# Substitutions in a nanobody against thiamine biosynthesis protein S

The target is thiamine biosynthesis protein S from Florideophyceae: MSIVYNTIFINGQAFNCAKSMSLKELLLYLEFDLSLIIIEYNNNIVNSCEFQNIFFNPQDQIEIITIVGGG

The starting binder is a nanobody (VHH): QVQLVESGGGLVQPGGSLRLSCAASGFTFRDYAMNWVRQPPGKGLEWVSGIAKTNLLQTYADSVEGRFTIIRDNDKKMVYLQMTSLKTEDTAVYYCARYLGILPGGRFEHEGQGTQVTVSS

Structure prediction before any mutation:
């Protein structure tokens, strides 16, 4: 088996995520618009400029919060 | 025209293994997340597993985690479900689907005829 996976939690749901995948890649594969979300990574808000530099450890918790515009 | 053709089902004893296949055509397969869903006898559709556009990210329903593995081959336009440690409650018609995304919601856009999996002593 050539790919090494970590189990991470995204909005409480377990995912198998390759160790090589950054947070930016994860969010793009989940098809999010990066300008419309707020990310809590292990209970810390992270800026979009950091997304490409964040890689996951086992059991990391990611909360994706959608920015809701007023109407 | 979008087509998804499932195969590989059969009758197996509890504890057994099967590998399901799904052949895709009529769309740009590598651009879509793919899912497996199932319909147990007399019940509605139940999401089983999803995989992103690559083999780098997958997720599973709690009931199958650790027993089932979803894999895709973008060159052959195939998605597979390797099932092990099968239980009687895994008995269902299995369908592959696109457009559920990797965050499951129980929806799918297209499905074929499905492939029957029966787990029985």
């Amino acid at each position: 088996m050539s790919i090494v996976y970590n189990t991470i939690f995204i909005n409480g749901q377990a995912f198998n995520c390759a160790k090589s995948m950054s947070l930016k890649e994860l969010l793009l594969y989940l098809e999010f618009d990066l300008s419309l979300i707020i990310i809590e990574y292990n209970n810390n808000i992270v800026n979009s400029c950091e997304f490409q530099n964040i890689f996951f450890n086992p059991q990391d918790q990611i909360e994706i919060i959608t920015i809701v515009g007023g109407g | 025209q979008v087509q998804l053709v499932e195969s590989g089902g059969g009758l197996v004893q509890p504890g057994g293994s099967l590998r399901l296949s799904c052949a895709a055509s009529g769309f740009t397969f590598r651009d879509y997340a793919m899912n497996w869903v199932r319909q147990p006898p007399g019940k509605g559709l139940e999401w089983v597993s999803g995989i992103a556009k690559t083999n780098l990210l997958q997720t599973y329903a709690d009931s199958v985690e650790g027993r089932f593995t979803i894999i895709r081959d973008n060159d052959k336009k195939m998605v597979y479900l390797q099932m092990t440690s099968l239980k009687t409650e895994d008995t269902a018609v299995y369908y592959c689907a696109r457009y559920l995304g990797i965050l499951p919601g129980g929806r799918f856009e297209h499905e074929g005829q499905g492939t029957q999996v029966t787990v029985s002593s």

Numbering is sequential along each chain and follows no antibody scheme. All structures and binding effects here are computed predictions, with no experimental measurement behind them.

## The site

The site combines target strand residues (Y5 and Q13 to A18), helix residues (L26, Y29 and L30) and loop residues (I3, M21 and E31).

In the starting design, binder L56 and Q58 form backbone-to-backbone hydrogen bonds with target A18 and N16, respectively. Between them, binder L57 nestles among target F15, C17, L26 and L30. Binder A52, K53 and T54 gather around target Y29, while I102, L103 and P104 of the binder's third variable loop cover target Q13, F15, L30 and F32.

Each trial is compared with the parent sequence, the best design up to that point.

## Trial 1: L56H/T59Y

The L56H/T59Y variant is predicted to bind more weakly. In the parent sequence, L56 rests against target A18 and M21, and T59 hydrogen-bonds to target Q13 and the A14 backbone. Histidine is more polar than leucine, and tyrosine holds its hydroxyl much farther out than threonine. Either could spoil the fit, but the variant cannot be placed reliably, so its contacts are unknown.

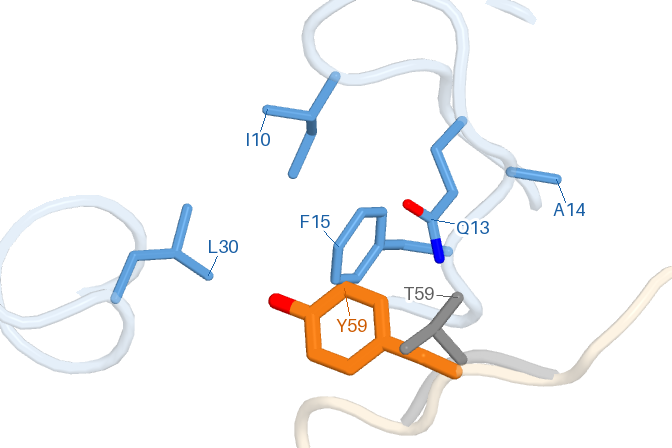
T59Y is laid onto the parent's pose, with the old side chain gray, the new one orange, and target residues including Q13, A14 and F15 blue. Here and below, any dashes link polar atoms that lie close in one sampled model; a bond that most other predictions lack is treated as absent in the text.

## Trial 2: T54Y/L56F

T54Y/L56F is expected to reduce affinity greatly. Aromatic rings replace the threonine beside target Y29 and the leucine beside target A18 and M21. Crowding is plausible, although no dependable model of the complex emerges to show it.

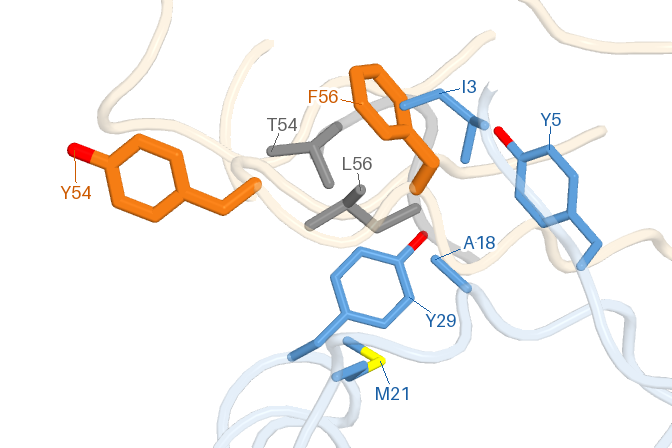
T54Y and L56F are shown with target A18, M21 and Y29.

## Trial 3: T54V/L103Y

For T54V/L103Y, the predicted effect is negative. Valine keeps threonine's shape near target Y29 but lacks its hydroxyl, while tyrosine adds bulk and polarity where L103 meets target F15 and F32. The new geometry is uncertain, and neither substitution can be singled out.

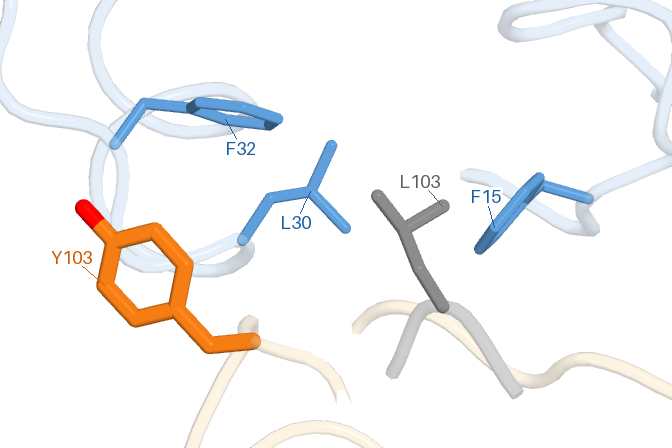
L103Y is overlaid on the parent's pose beside target F15, L30 and F32.

## Trial 4: T54W/L103W

T54W/L103W is predicted to weaken binding sharply. The positions facing target Y29 and target F15 and F32 now both carry the largest side chain. Tryptophan helps only where there is room to bury it, and room may be lacking here, though the model settles on no clear arrangement.

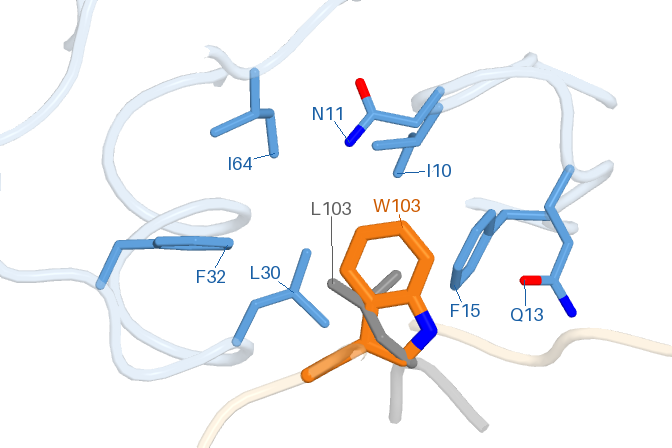
L103W appears among target residues including F15, L30, F32 and I64.

## Trial 5: T54Y/Q58S

With T54Y/Q58S, the nanobody is predicted to bind worse. Binder Q58 lies against target Y5 and hydrogen-bonds to it, and serine is probably too short to do the same. The added ring near target Y29 may also contribute, but the variant's contacts are unresolved.

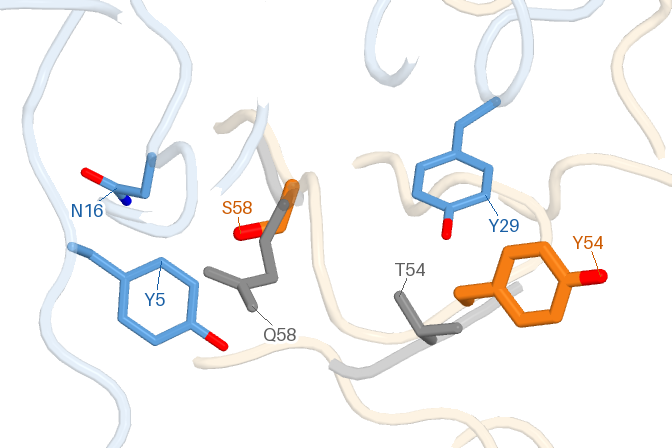
T54Y and Q58S are drawn with target Y5, N16 and Y29.

## Trial 6: L56H/P104K

The predicted effect of L56H/P104K is strongly negative. Histidine again replaces a hydrophobic side chain, and flexible, charged lysine replaces the proline next to target Q13. Losing proline could loosen the loop, an inference made without a trustworthy bound structure.

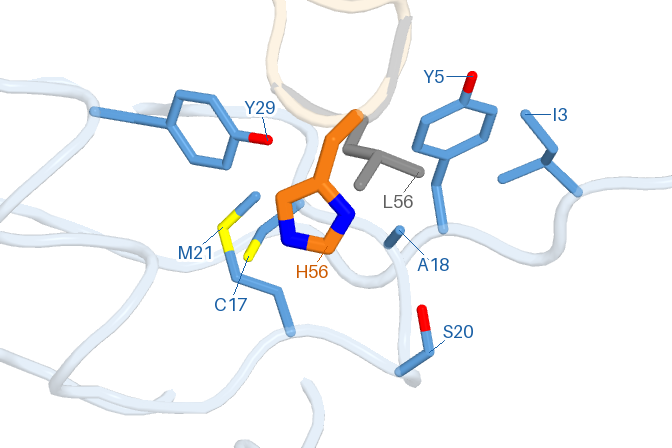
L56H is superimposed on the parent's pose near target A18, M21 and Y29.

## Trial 7: L56F/G105D

The L56F/G105D variant is predicted to bind far more weakly. Binder G105 makes no consistent target contact, but glycine allows backbone shapes that other residues adopt less easily. With the variant's placement in doubt, either that loss or the ring near target A18 and M21 could be responsible.

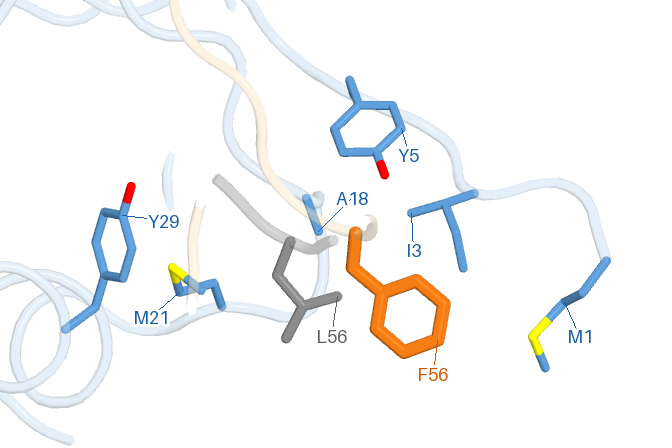
L56F is shown with target residues including I3, A18 and M21.

## Trial 8: A52H/L56F

A large reduction in affinity is expected from A52H/L56F. Binder A52 meets target Y29 with only a methyl side chain, so histidine may not fit, and position 56 grows at the same time. No reliable complex is available to check this.

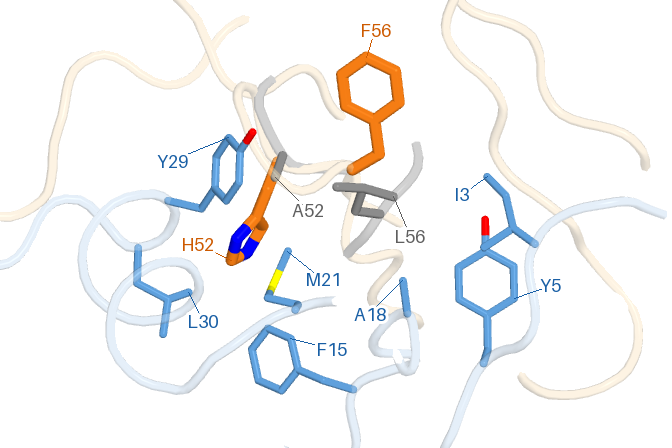
A52H and L56F are laid onto the parent's pose near target A18, M21, Y29 and L30.

## Trial 9: L56F/P104R

L56F/P104R is predicted to weaken binding. Arginine replaces the proline beside target Q13, and the binding orientation is again uncertain. Phenylalanine at 56 has now fared poorly with several different partners, which casts suspicion on it without isolating it.

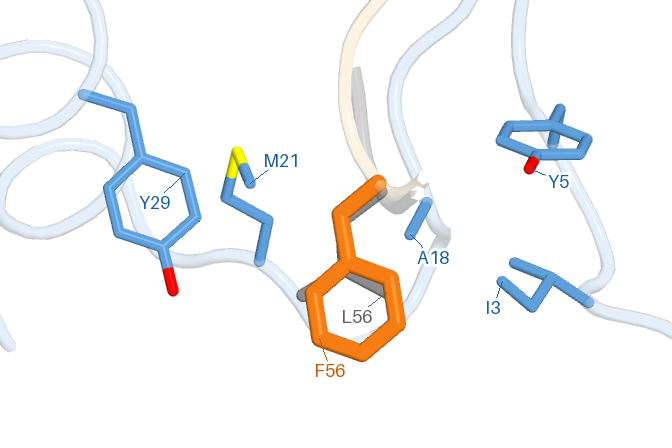
L56F appears beside target I3, Y5, A18, M21 and Y29.

## Trial 10: Q58T/P104K

Q58T/P104K is expected to reduce affinity. Threonine may fall short of target Y5, which glutamine reaches, and lysine removes the rigid proline near target Q13. The new contacts cannot be assigned, and the starting design remains the parent sequence.

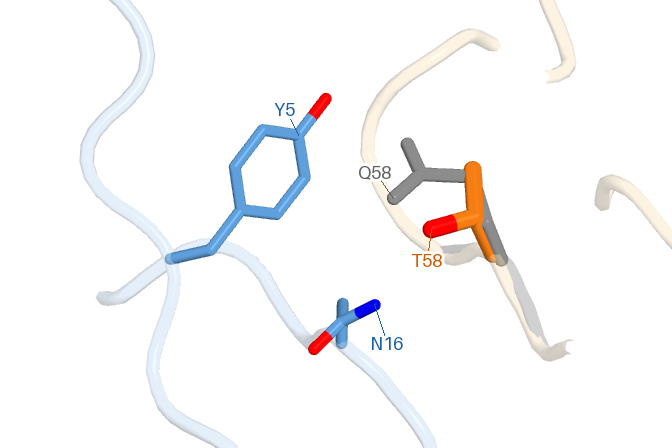
Q58T is drawn with target Y5 and N16.

## Trial 11: Q58N/L100P

The Q58N/L100P variant is predicted to bind more tightly. Asparagine, one methylene shorter than glutamine, gives up target Y5 but keeps the backbone pairing with target N16 and adds a further hydrogen bond to that residue. Binder P100 only grazes target E31, where L100 had no lasting contact, and binder L103 loses target F32.

The new bond may reinforce the strand pairing, and proline may stiffen the loop, but their effects cannot be separated. Both substitutions enter the parent sequence.

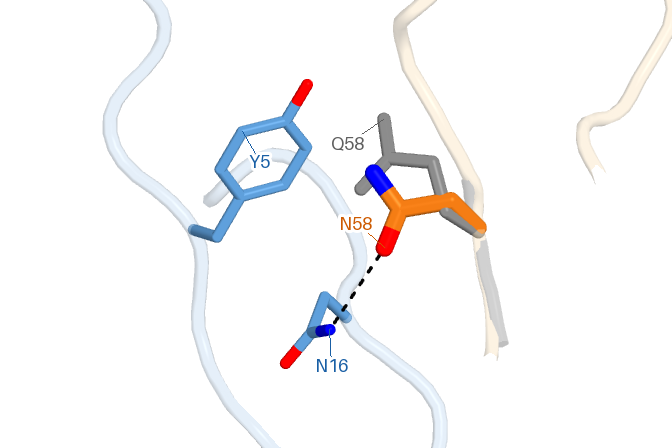
Q58N is drawn with target Y5 and N16.

## Trial 12: N55F/P100N

With N55F/P100N, the nanobody is predicted to bind much worse. Binder F55 retains the backbone hydrogen bond to target Y5 and reaches target I3, and binder I102 gains contact with target L30. N100 loses only proline's faint touch on target E31. These contacts do not explain the result; a change in loop shape or rigidity might.

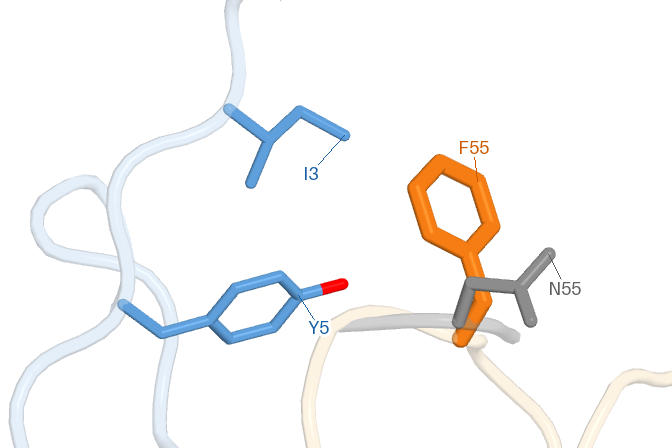
N55F is shown with target I3 and Y5.

## Trial 13: L103N/R107T

L103N/R107T is expected to enhance affinity. Binder N103 gives up leucine's contact with target F15, and position 107 has no steady partner before or after. Meanwhile, binder I102 picks up target L30 and binder P104 picks up target Q13, contacts also seen in the starting design.

The loop may seat better as a whole, though either substitution could be the cause. Both are carried forward alongside Q58N/L100P.

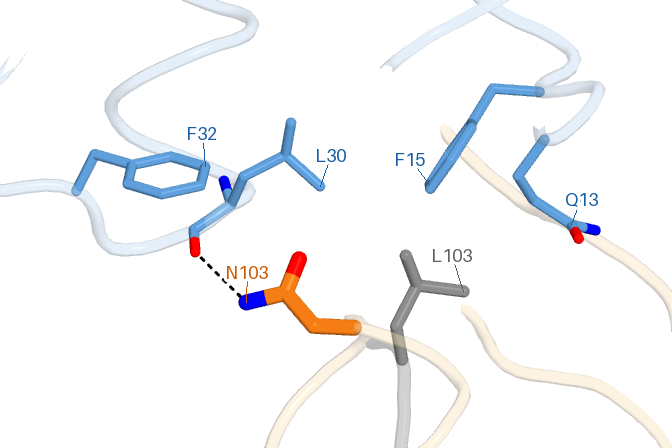
L103N appears with target Q13, F15, L30 and F32.

## Trial 14: N55V/L56Y

N55V/L56Y is predicted to weaken binding greatly. Both positions keep their backbone hydrogen bonds and now touch target I3. However, Y56 loses target M21 and Y29, both contacted by L56 in the current parent sequence, and binder A52 also leaves Y29.

Binder K53 gains a salt bridge to target E31, and binder N58 a hydrogen bond to target Y5. These polar gains apparently fail to repay the lost hydrophobic contact.

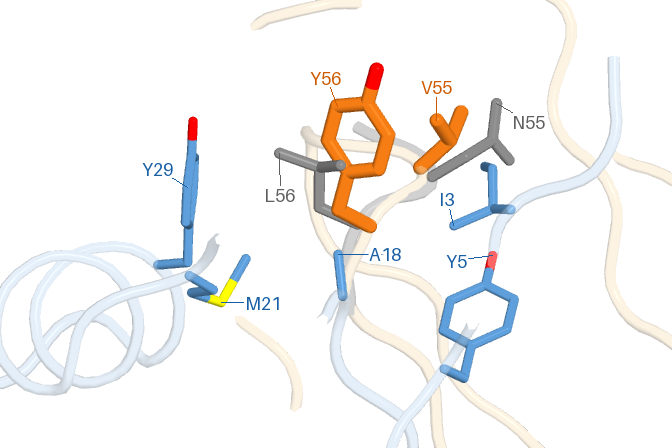
N55V and L56Y are shown with target I3, A18, M21 and Y29.

## Trial 15: T59Y/G101Q

For T59Y/G101Q, the predicted effect is strongly negative. Binder Y59 still lies against target F15 but loses threonine's hydrogen bonds to target Q13 and the A14 backbone. Q101 loses only glycine's marginal contact with target E31. The missing hydrogen bonds are a likely cause, although replacing glycine could also strain the loop.

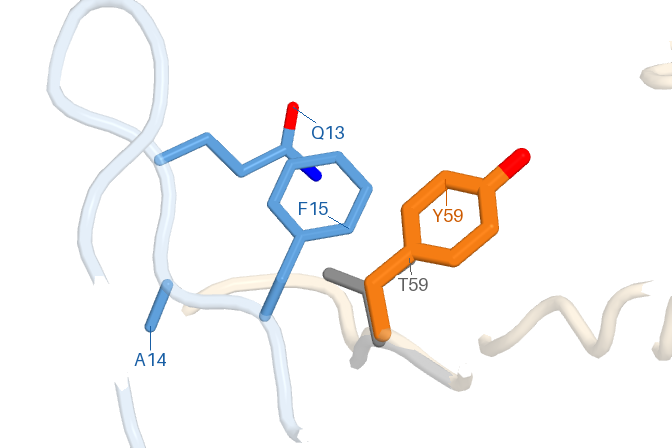
T59Y appears beside target Q13, A14 and F15.

## Trial 16: R30S/N58T

The R30S/N58T variant is predicted to bind far more weakly. Binder position 30 has no persistent target contact with either side chain. T58 preserves the backbone pairing with target N16 but lacks asparagine's additional hydrogen bond. This suggests that the bond matters, without excluding an indirect effect of R30S.

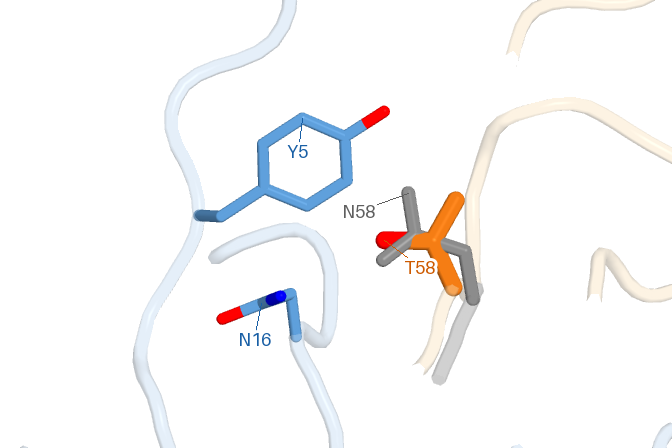
N58T is drawn with target Y5 and N16.

## Trial 17: L56H/N58Q

L56H/N58Q is expected to reduce affinity sharply. It removes both the leucine that meets target A18, M21 and Y29 and the asparagine bonded to target N16. Both losses could count, but the modelled complex is too uncertain to show what replaces them.

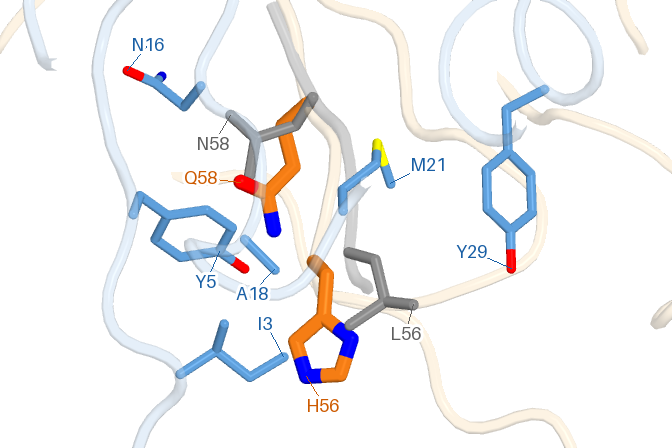
L56H and N58Q are overlaid on the parent's pose near target N16, A18, M21 and Y29.

## Trial 18: L56F/N58Q

With L56F/N58Q, the nanobody is predicted to bind much worse. Binder F56 keeps all of leucine's contacts and adds target I3. Binder Q58 lies against target Y5 and N16 and keeps the backbone pairing, but trades the extra hydrogen bond to N16 for one to Y5. That trade or a strained fit of the ring may be responsible; added contacts alone do not ensure a better prediction.

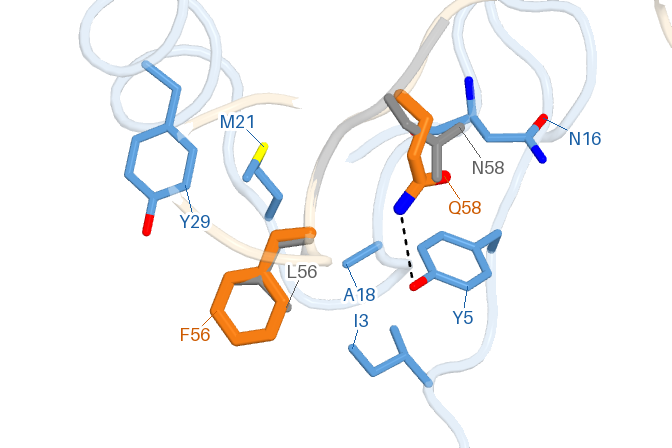
L56F and N58Q are shown with target I3, Y5, N16, A18 and M21.

## Trial 19: N58Q/N103L

N58Q/N103L, which restores two starting residues, is predicted to weaken binding greatly. Binder Q58 returns to target Y5 and loses the extra bond to target N16, while binder L103 contacts target F15, L30 and F32. The result fits a preference for asparagine at 58, at 103 or at both, and the parent sequence is kept.

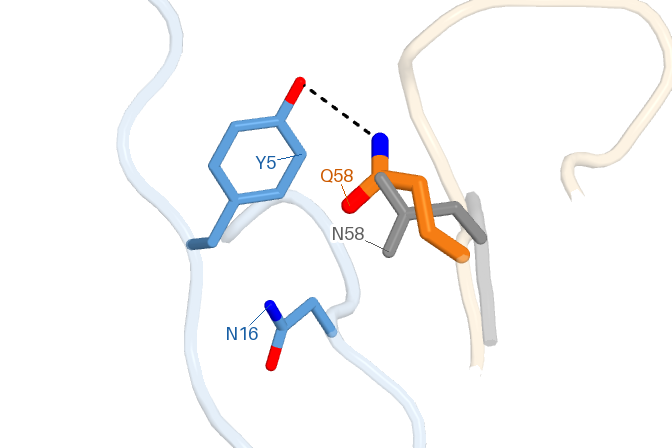
N58Q is drawn with target Y5 and N16.

## The final design: Q58N/L100P/L103N/R107T

The best design comes from trial 13. It has a confidently modelled interface and is predicted to bind far more tightly than the starting nanobody.

Its sequence is: QVQLVESGGGLVQPGGSLRLSCAASGFTFRDYAMNWVRQPPGKGLEWVSGIAKTNLLNTYADSVEGRFTIIRDNDKKMVYLQMTSLKTEDTAVYYCARYPGINPGGTFEHEGQGTQVTVSS

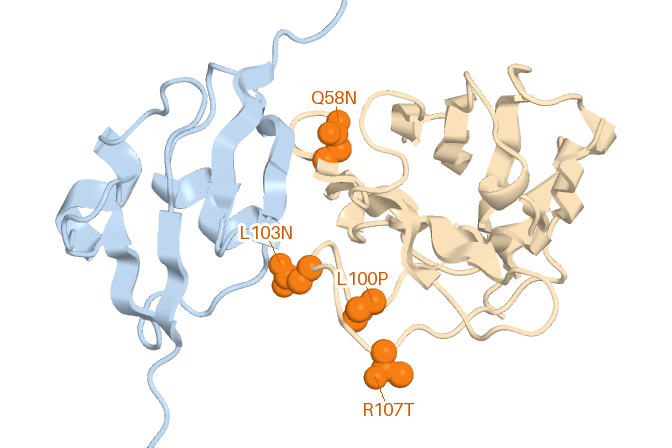
The whole final complex has the target in pale blue and the binder in pale orange, with the side chains of Q58N/L100P/L103N/R107T as orange spheres.

## What this target wants from a binder

The predictions favor a binder that pairs with the target strand and covers the hydrophobic patch beside it. Binder residues 55 to 60 form the core, with backbone hydrogen bonds from N55 to target Y5 and from Y60 to target Q13 at either end.

Within that stretch, short polar side chains are favored at 58 and 59: asparagine to bond with target N16, and threonine to bond with target Q13 and A14. Leucine is favored at 56, against target A18, M21 and Y29. Binder L57 sits among target F15, C17, M21, L26 and L30, though no trial varies it.

Around the core, the predictions favor small residues at binder 52 and 54, where T54 hydrogen-bonds to target Y29. The third loop keeps hydrophobic I102 on target F15 and L30, and P104 on target Q13. Binder P100, N103 and T107 belong to the favored combination despite making little or no direct contact.

The predictions argue against rings at binder 52, 54, 56 and 59, hydrophobic replacements for N55, and lysine or arginine in place of P104. Because every trial changes two residues, each single-position preference is an inference, best supported at 56 and 58, where the pattern recurs with many different partners.